The starting design was a 114-residue nanobody (VHH) that sat against a mostly helical face of its target, a polymerase beta nucleotidyltransferase domain-containing protein from Catenovulum. All structures here were predicted, and every outcome was computed from their interfaces rather than measured.

Target sequence: MTQQTIQKIIQLASNNQEIEIVWLYGSRARNTARQHSDYDIAIAYKTFYSEKIKSTERIQEQQLNWQDELGYDIKLSLIDINQVPIYLAFSVIAEGKVIHSANEYRLIKEEQRIMNQYEFANKSAG

Starting nanobody: QVQLVESGGGLVQVGGSLRLSCVVSGSDFSSALVGWYRQAPGKRREMVADIFPSGSTKYAGSVKGRFTISRDNAKKTSYLQMNNVKPEDTGVYYCRLLLRGTYWGQGTQVTVSS

Co-folded model of the target and the binder:
């Protein structure tokens, strides 16, 4: 059941102090999901790594661990909101739902960063 | 508690004009990104226009040059001026507020008739 899966995701996020914000986005946030649609999840982590490979490994490990906890009949897709193209990050905040927040200040900062980068990209593309 | 109330929808003839309003309460409106979206029957909801806190705007290609988004921070209101409307503009128009999460209004119906 979609609500049970989301509650489990919130619980998993709450048990990890490195996770500051979790968004649900995509078809499930828009209420257009089919039964087997992915759970599209974006994460804002507390710690920033200077090496991109470390950030990539973190989200990949997170996805494997959460997939095991949720079971194999749930299709999970995790992204690090700080490591995706700005158009995807903007769609997450503009149309997605915040399902977990451990730091309201960080939520404001991420929204402002993404909004500003999107605004700049829009002007540059003309 | 954040509330968004759209108004101004209705029936409009092809080539005509209509002005939608979105009144926001319970938020710091001046800091928010405000947008208008629309949904035609059987289609997914799509972006129509955004207006940033700076006053900058972005439009969907299908409405550029015909629609104008604006905001009045003193009245906590966003407007969507729809000019030279086409049948393709028919749908439910939603106001969206982005500030510490995303909030949607209930929608207002716009029907373009020939």
């Amino acid at each position: 059941m979609t609500q049970q899966t989301i509650q489990k995701i919130i619980q998993l996020a709450s048990n990890n102090q490195e996770i500051e914000i979790v968004w649900l986005y995509g078809s499930r946030a828009r209420n257009t999901a089919r039964q087997h649609s992915d759970y599209d999840i974006a994460i804002a982590y507390k710690t920033f790594y200077s090496e991109k490979i470390k950030s990539t490994e973190r989200i990949q490990e997170q996805q494997l661990n959460w997939q095991d906890e949720l079971g194999y009949d749930i299709k999970l897709s995790l992204i690090d909101i700080n490591q995706v193209p700005i158009y995807l990050a903007f769609s997450v905040i503009a149309e997605g739902k915040v399902i977990h927040s451990a730091n309201e200040y960080r939520l404001i900062k991420e929204e402002q960063r993404i909004m500003n980068q999107y605004e700049f990209a829009n002007k540059s593309a003309g | 508690q954040v509330q968004l109330v759209e108004s101004g929808g209705g029936l409009v003839q092809v080539g005509g004009s209509l002005r939608l309003s979105c009144v926001v309460s319970g938020s710091d409106f001046s800091s928010a990104l405000v947008g208008w979206y629309r949904q035609a029957p059987g289609k997914r909801r799509e972006m129509v226009a955004d207006i940033f806190p700076s006053g900058s705007t972005k439009y969907a290609g299908s409405v550029k040059g015909r629609f104008t988004i604006s905001r009045d921070n003193a009245k906590k209101t966003s407007y969507l001026q729809m000019n030279n409307v086409k049948p393709e503009d028919t749908g439910v128009y939603y106001c969206r507020l982005l500030l510490r999460g995303t909030y949607w209004g209930q929608g207002t119906q716009v029907t373009v008739s020939s």

Numbering is sequential along each chain and follows no antibody scheme. In CDR1, Leu33 rested on target Phe90 and Met115. In CDR2, Phe52 lay across target Met115, Tyr118 and Glu119, with Pro53 also touching Met115, while Ser54, Ser56 and Lys58 supplied hydrogen bonds to the polar stretch of Glu119, Asn122 and Lys123. CDR3 covered target Ile93, Ala94, Ile108 and Glu111, making its hydrogen bonds through one partner's backbone or the other's. From the framework, Tyr37 leaned on target Glu95, and Arg44 lay near a like charge, target Arg30.

Each variant was made from, and compared with, the best design so far, called the reference.

## Variant 1: Arg100Ser

With Arg100Ser in CDR3, the modelled interface deteriorated sharply. Arginine had lain against target Ile108 while its backbone hydrogen-bonded to Glu111, and with serine the nanobody could not be placed reliably. Serine offers the same backbone, so the missing side chain was the likely cause: arginine has a long aliphatic stem for packing and a charge suited to these acidic surroundings.

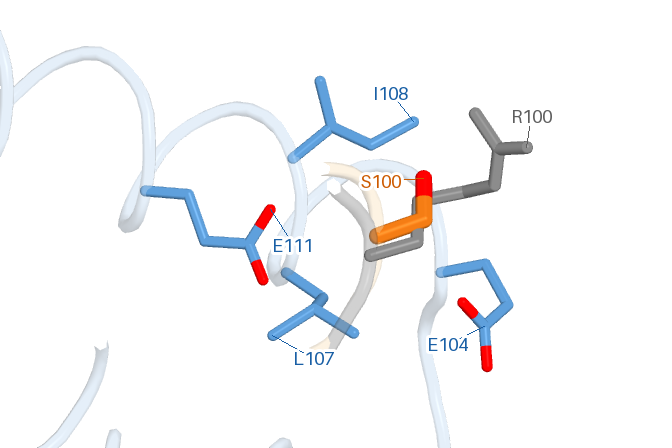
Arg100Ser, with the old side chain in gray, the new one in orange, and target Glu104, Leu107, Ile108 and Glu111 in blue. Throughout, dashed lines are the polar contacts of just the one model drawn; some don't hold up in repeat predictions, and the text doesn't count them.

## Variant 2: Leu33Ser and Ser56Met

Pairing Leu33Ser in CDR1 with Ser56Met in CDR2 was predicted to be strongly deleterious. Leu33 had covered target Phe90 and Met115, and Ser56 had hydrogen-bonded to Glu119 and Lys123. No dependable pose emerged. One swap took away hydrophobic cover and the other a hydroxyl, and either might have been responsible.

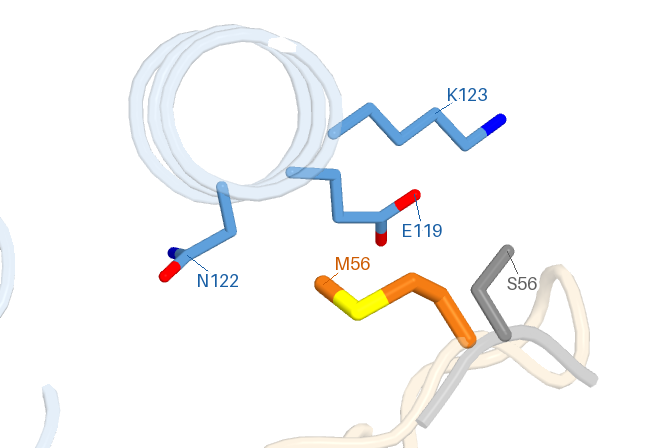
Ser56Met beside target Glu119, Asn122 and Lys123.

## Variant 3: Lys58Ser and Thr102Phe

The modelled interface deteriorated when Lys58Ser in CDR2 was combined with Thr102Phe in CDR3. Lysine had touched target Tyr118 and hydrogen-bonded to Asn122, whereas the shorter serine held no lasting contact. Phenylalanine settled against target Gly96 and Lys97 but gave up threonine's hydrogen bond to the Ile93 backbone. Binder Tyr37 also lost its packing against Glu95. The new contacts apparently did not repay these losses, though the two swaps could not be separated.

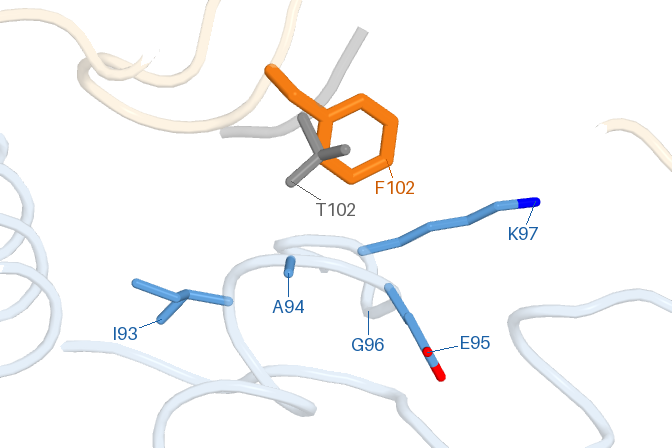
Thr102Phe along the target segment from Ile93 to Lys97.

## Variant 4: Phe52Ile and Gly101Leu

Phe52Ile in CDR2 and Gly101Leu in CDR3 were together predicted to be highly deleterious. The ring of Phe52 had spanned target Met115, Tyr118 and Glu119, and the Gly101 backbone had hydrogen-bonded to Glu111. The variant's position on the target was uncertain. Loss of a flat aromatic surface, crowding of CDR3, or both could have caused this.

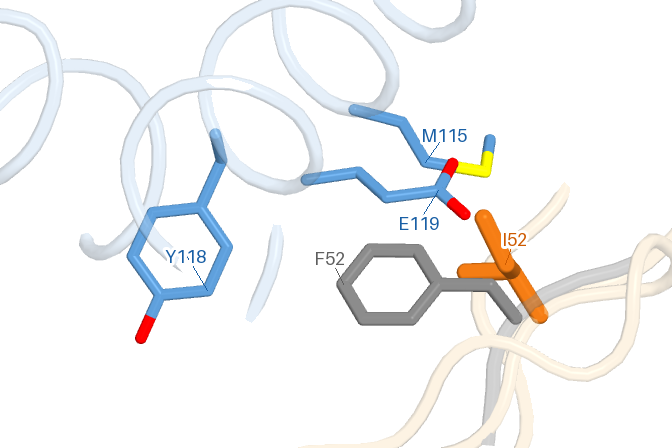
Phe52Ile, overlaid on the reference pose, with target Met115, Tyr118 and Glu119.

## Variant 5: Leu98Ile

Leu98Ile in CDR3 improved the modelled interface and became the new reference. Isoleucine kept leucine's contacts with target Ile93 and Glu111 and added Met115. Elsewhere, binder Trp104 came to rest on target Glu95, while Phe52 and Pro53 lost touch with Met115. Since the two side chains are the same size, the gain probably came from shape, with branching nearer the backbone fitting this hydrophobic patch better.

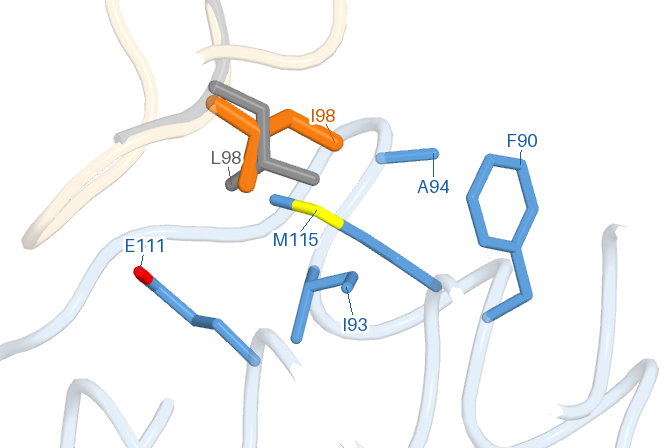
Leu98Ile among target Phe90, Ile93, Ala94, Glu111 and Met115.

## Variant 6: Arg100Gly

Removing the side chain with Arg100Gly was predicted to be severely deleterious. Where arginine had engaged target Ile108 and Glu111, the glycine variant found no convincing placement. This echoed the serine result and suggested that an available backbone NH was not enough without the side chain to help seat the loop.

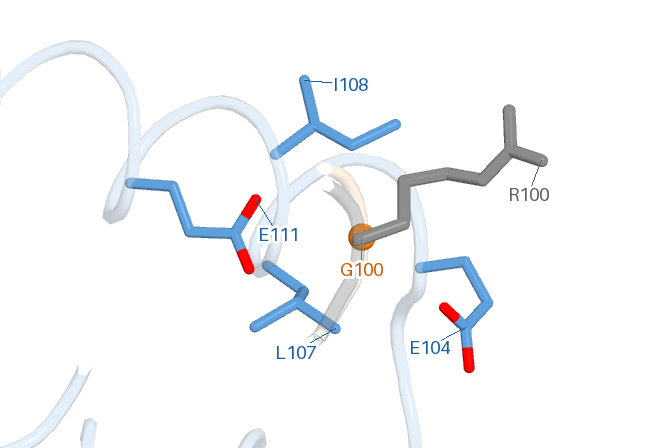
Arg100Gly facing target Glu104, Leu107, Ile108 and Glu111.

## Variant 7: Arg96Thr

After Arg96Thr, at the base of CDR3, the modelled interface deteriorated greatly. Arginine had reached target Ala94, but threonine made no persistent contact. Binder Ile98 picked up Ala94 without rescuing the result. The penalty was larger than the lost packing would suggest, so arginine's charge or its support of the loop may also have mattered.

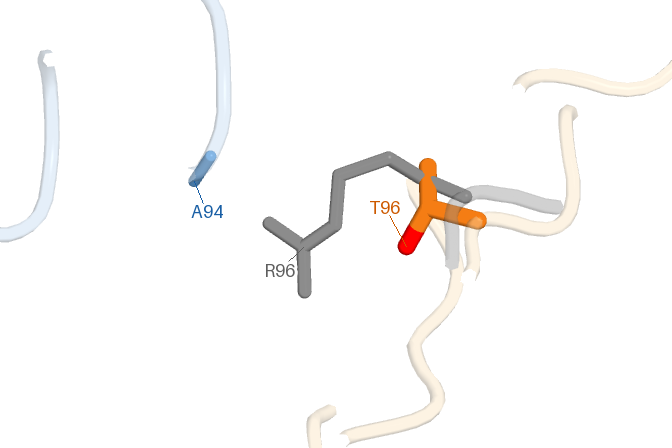
Arg96Thr with target Ala94.

## Variant 8: Ser56Thr

Ser56Thr in CDR2 was predicted to be neutral, and the reference kept serine. Both residues touched and hydrogen-bonded to target Glu119, so the extra methyl seemed to be tolerated with the hydroxyl preserved. Binder Phe52 regained target Met115 and Lys58 bonded to the Tyr118 backbone, with no clear net benefit.

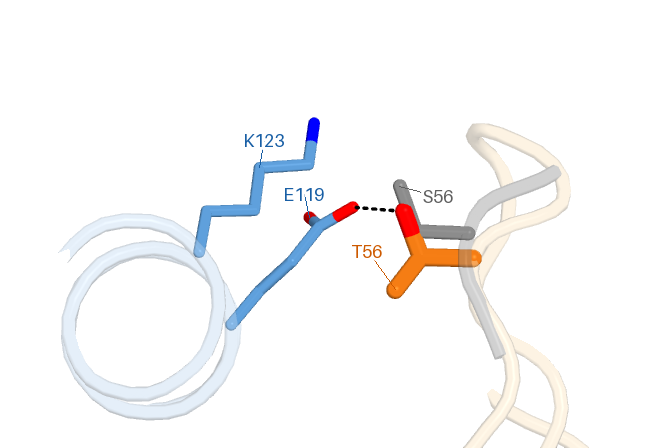
Ser56Thr near target Glu119 and Lys123.

## Variant 9: Thr57His

The modelled interface was essentially unchanged in quality by Thr57His in CDR2, which was not carried forward. The threonine backbone had hydrogen-bonded to target Asn122, and histidine made no consistent contact. Binder Lys58 gained a hydrogen bond to target Tyr118, which may have compensated, or the original bond may have been worth little.

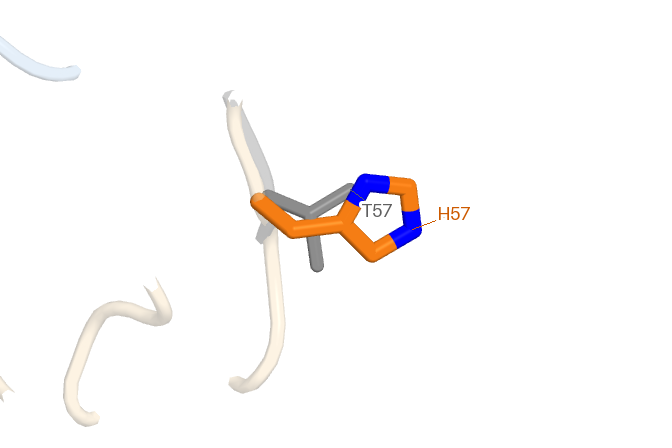
Thr57His, with no target residue near enough to be drawn.

## Variant 10: Gly101Asp

Gly101Asp in CDR3 made the modelled interface deteriorate steeply. Glycine's backbone had bonded to target Glu111, and the aspartate variant had no trustworthy pose. A side chain may not fit where the backbone approaches so closely, and a carboxylate beside Glu111 would probably add repulsion.

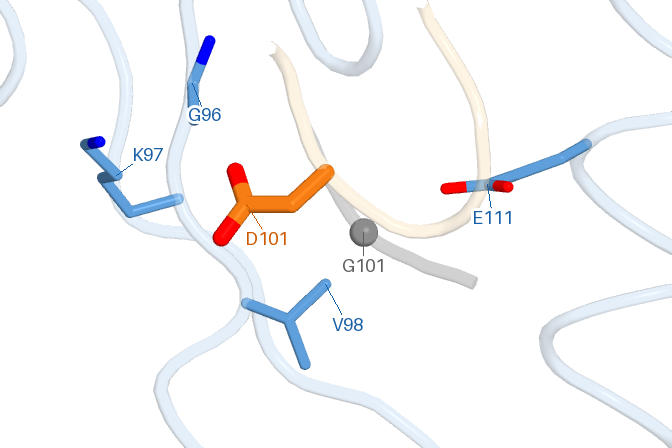
Gly101Asp with target Gly96, Lys97, Val98 and Glu111.

## Variant 11: Ile98Ala

The CDR3 swap Ile98Ala was predicted to be strongly deleterious. Isoleucine had bridged target Ile93, Glu111 and Met115, and with alanine the docking became ambiguous. A lone methyl group presumably left too much of that space unfilled.

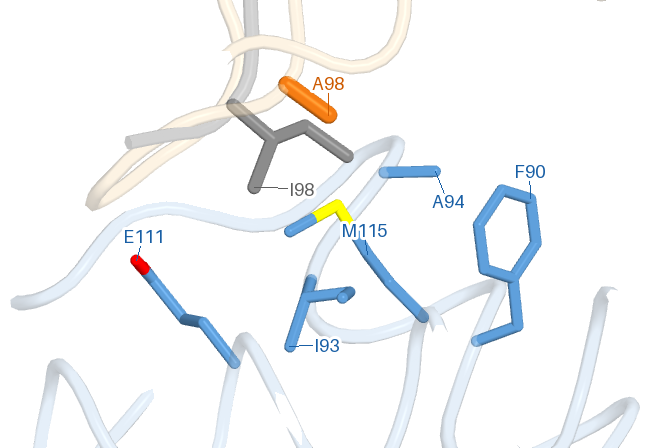
Ile98Ala among target Phe90, Ile93, Ala94, Glu111 and Met115.

## Variant 12: Ile98Lys

With Ile98Lys, the modelled interface deteriorated drastically. No reliable arrangement replaced isoleucine's contacts with target Ile93, Glu111 and Met115. Lysine could in principle pair with Glu111, but the rest of the site is largely nonpolar. Taken with alanine, this suggested a need for compact hydrophobic bulk that a long, charged chain could not meet.

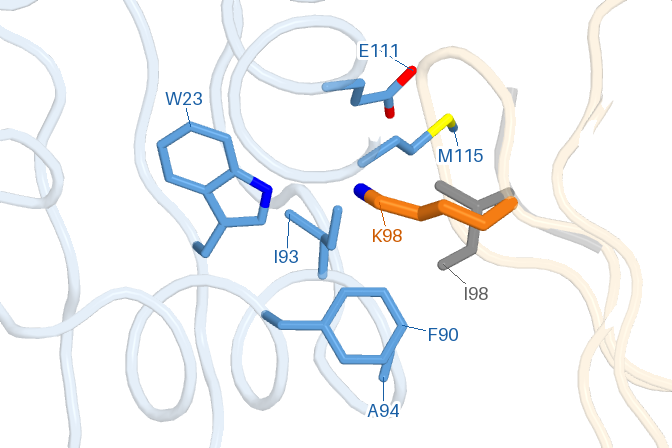
Ile98Lys, overlaid on the reference pose, with target Trp23, Phe90, Ile93, Ala94, Glu111 and Met115.

## Variant 13: Ser54Leu

Ser54Leu in CDR2 was predicted to be highly deleterious. Serine had hydrogen-bonded to target Glu119, and the leucine variant could not be positioned with confidence. Replacing a small hydroxyl with a bulky hydrocarbon probably both deprived the carboxylate of a partner and crowded it.

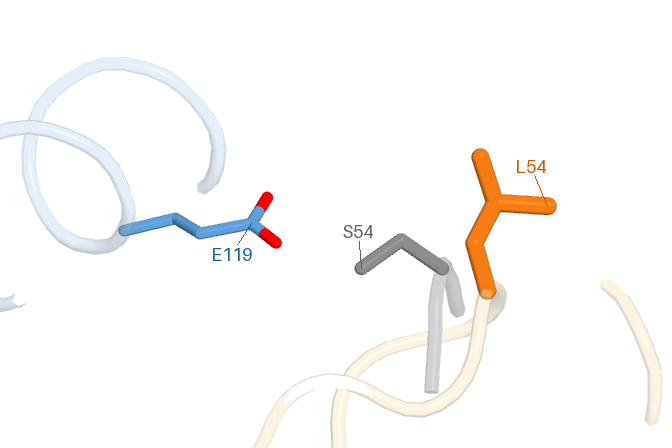
Ser54Leu next to target Glu119.

## Variant 14: Ser54Thr and Ile98Val

The modelled interface improved with Ser54Thr in CDR2 and Ile98Val in CDR3, and both entered the reference. Threonine kept the hydrogen bond to target Glu119 and added packing against it. Valine held target Ile93 and Glu111 but released Met115, while binder Phe52 gained both Met115 and Phe90. At target Glu95, Tyr37 formed a hydrogen bond and Trp104 lost contact. The nanobody may have settled a little more snugly, but neither swap was tested alone, so the credit belonged to the pair.

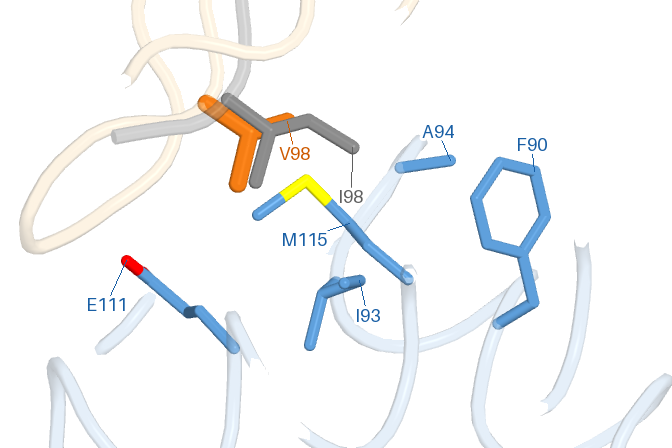
Ile98Val among target Phe90, Ile93, Ala94, Glu111 and Met115.

## Variant 15: Gly101Pro

Gly101Pro in CDR3 was predicted to be severely deleterious, leaving no well-defined pose. Proline lacks the backbone NH with which glycine could donate its hydrogen bond to target Glu111, and it restricts the loop's shape. Like aspartate, it pointed to a position that needed glycine's small size and conformational freedom.

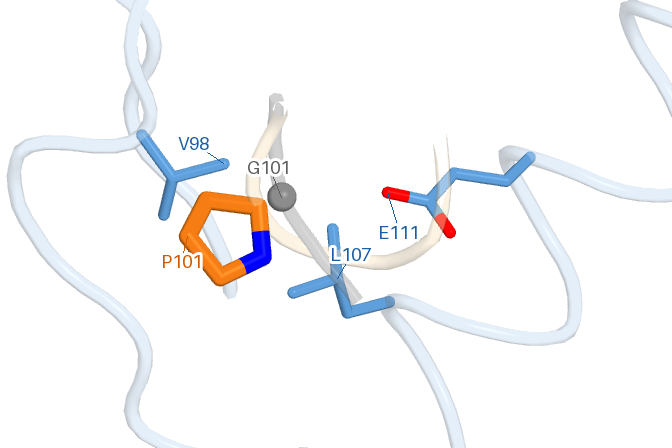
Gly101Pro, overlaid on the reference pose, with target Val98, Leu107 and Glu111.

## Variant 16: Phe52Met and Gly101Leu

When Phe52Met in CDR2 accompanied Gly101Leu in CDR3, the modelled interface deteriorated sharply. Phe52 had by then been touching target Phe90, Met115, Tyr118 and Glu119, with Gly101 still bonded to Glu111, and the variant had no credible placement. Given the single swaps at position 101, leucine alone might have explained this, so little could be concluded about methionine.

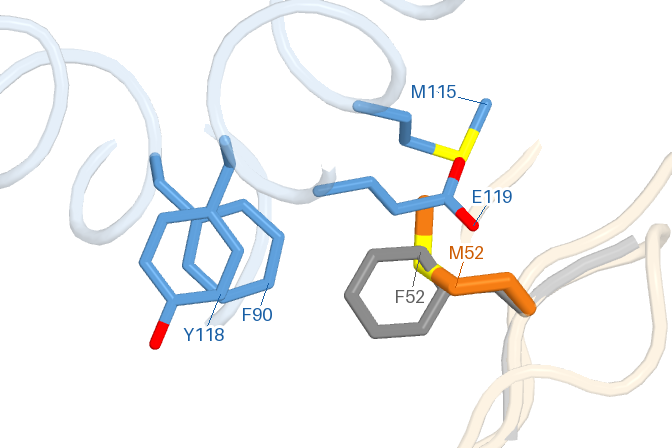
Phe52Met, overlaid on the reference pose, with target Phe90, Met115, Tyr118 and Glu119.

## Variant 17: Lys58Asn

Lys58Asn in CDR2 was predicted to be beneficial and was taken into the reference. In the preceding reference, lysine had merely rested against target Asn122, whereas asparagine hydrogen-bonded to both Tyr118 and Asn122. A short amide that can donate and accept probably matched these uncharged polar partners better than a flexible cation did.

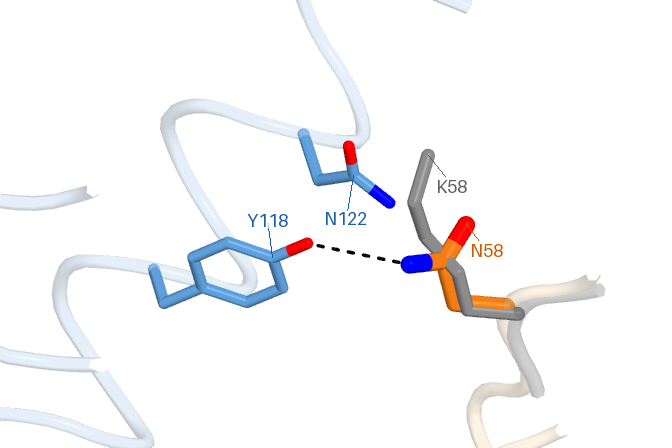
Lys58Asn with target Tyr118 and Asn122.

## Variant 18: Arg96Met

Arg96Met in CDR3 caused a large deterioration of the modelled interface. Methionine still touched target Ala94 but could not reproduce the hydrogen bond that arginine made to its backbone in the reference. Binder Tyr37 also lost its bond to Glu95, and Pro53 its contact with Met115. Together with the threonine result, this implied that the position needed arginine's polar tip as well as its reach.

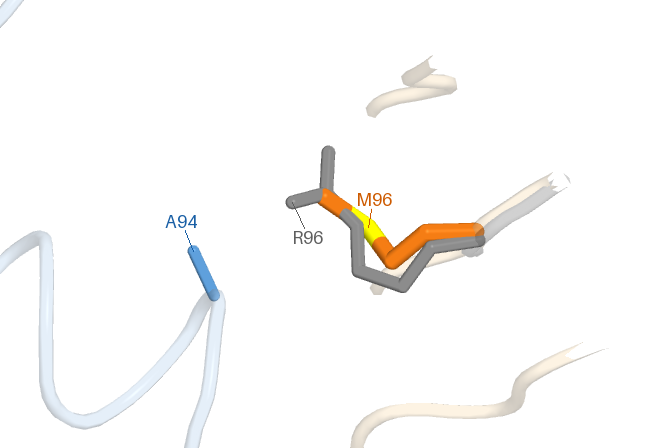
Arg96Met with target Ala94.

## The final design

The best design was variant 17, which differed from the start by Ser54Thr, Lys58Asn and Leu98Val, the last reached by way of isoleucine. Its modelled interface was confidently predicted and greatly improved over the starting one.

Final nanobody: QVQLVESGGGLVQVGGSLRLSCVVSGSDFSSALVGWYRQAPGKRREMVADIFPTGSTNYAGSVKGRFTISRDNAKKTSYLQMNNVKPEDTGVYYCRLVLRGTYWGQGTQVTVSS

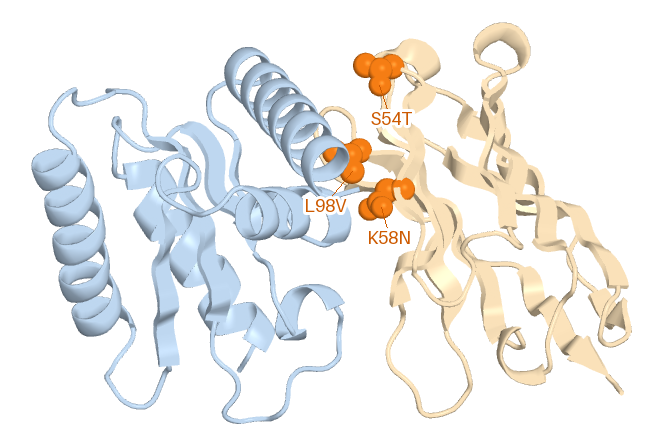
The whole final complex, with the target in pale blue, the binder in pale orange, and side chains that differ from the start as orange spheres.

## What the predictions favored

At the center, the predictions favored well-fitted hydrophobic cover for target Phe90, Ile93 and Met115, supplied by binder Leu33, Phe52, Pro53 and residue 98. Position 98 did best with a beta-branched side chain, isoleucine or, alongside Thr54, valine, and fared badly with alanine or lysine. Leu33 and Phe52 looked worth keeping, although they were only ever changed in pairs with other residues.

Along CDR2, they favored short polar groups: hydroxyls at 54 and 56 for target Glu119, and an amide at 58 for Tyr118 and Asn122. In CDR3, they favored arginine at 96 to reach the target Ala94 backbone, arginine at 100 over Ile108, and glycine at 101, with the backbones of the last two bonded to Glu111. Binder Thr102 and Tyr37 added hydrogen bonds to the Ile93 backbone and to Glu95, though neither was tested alone.

The changes to avoid were replacing either of those arginines, putting any of the tested side chains at 101, and trading the hydroxyl at 54 for hydrophobic bulk. The predicted gains all came from modest swaps that kept a site polar or nonpolar and adjusted its fit.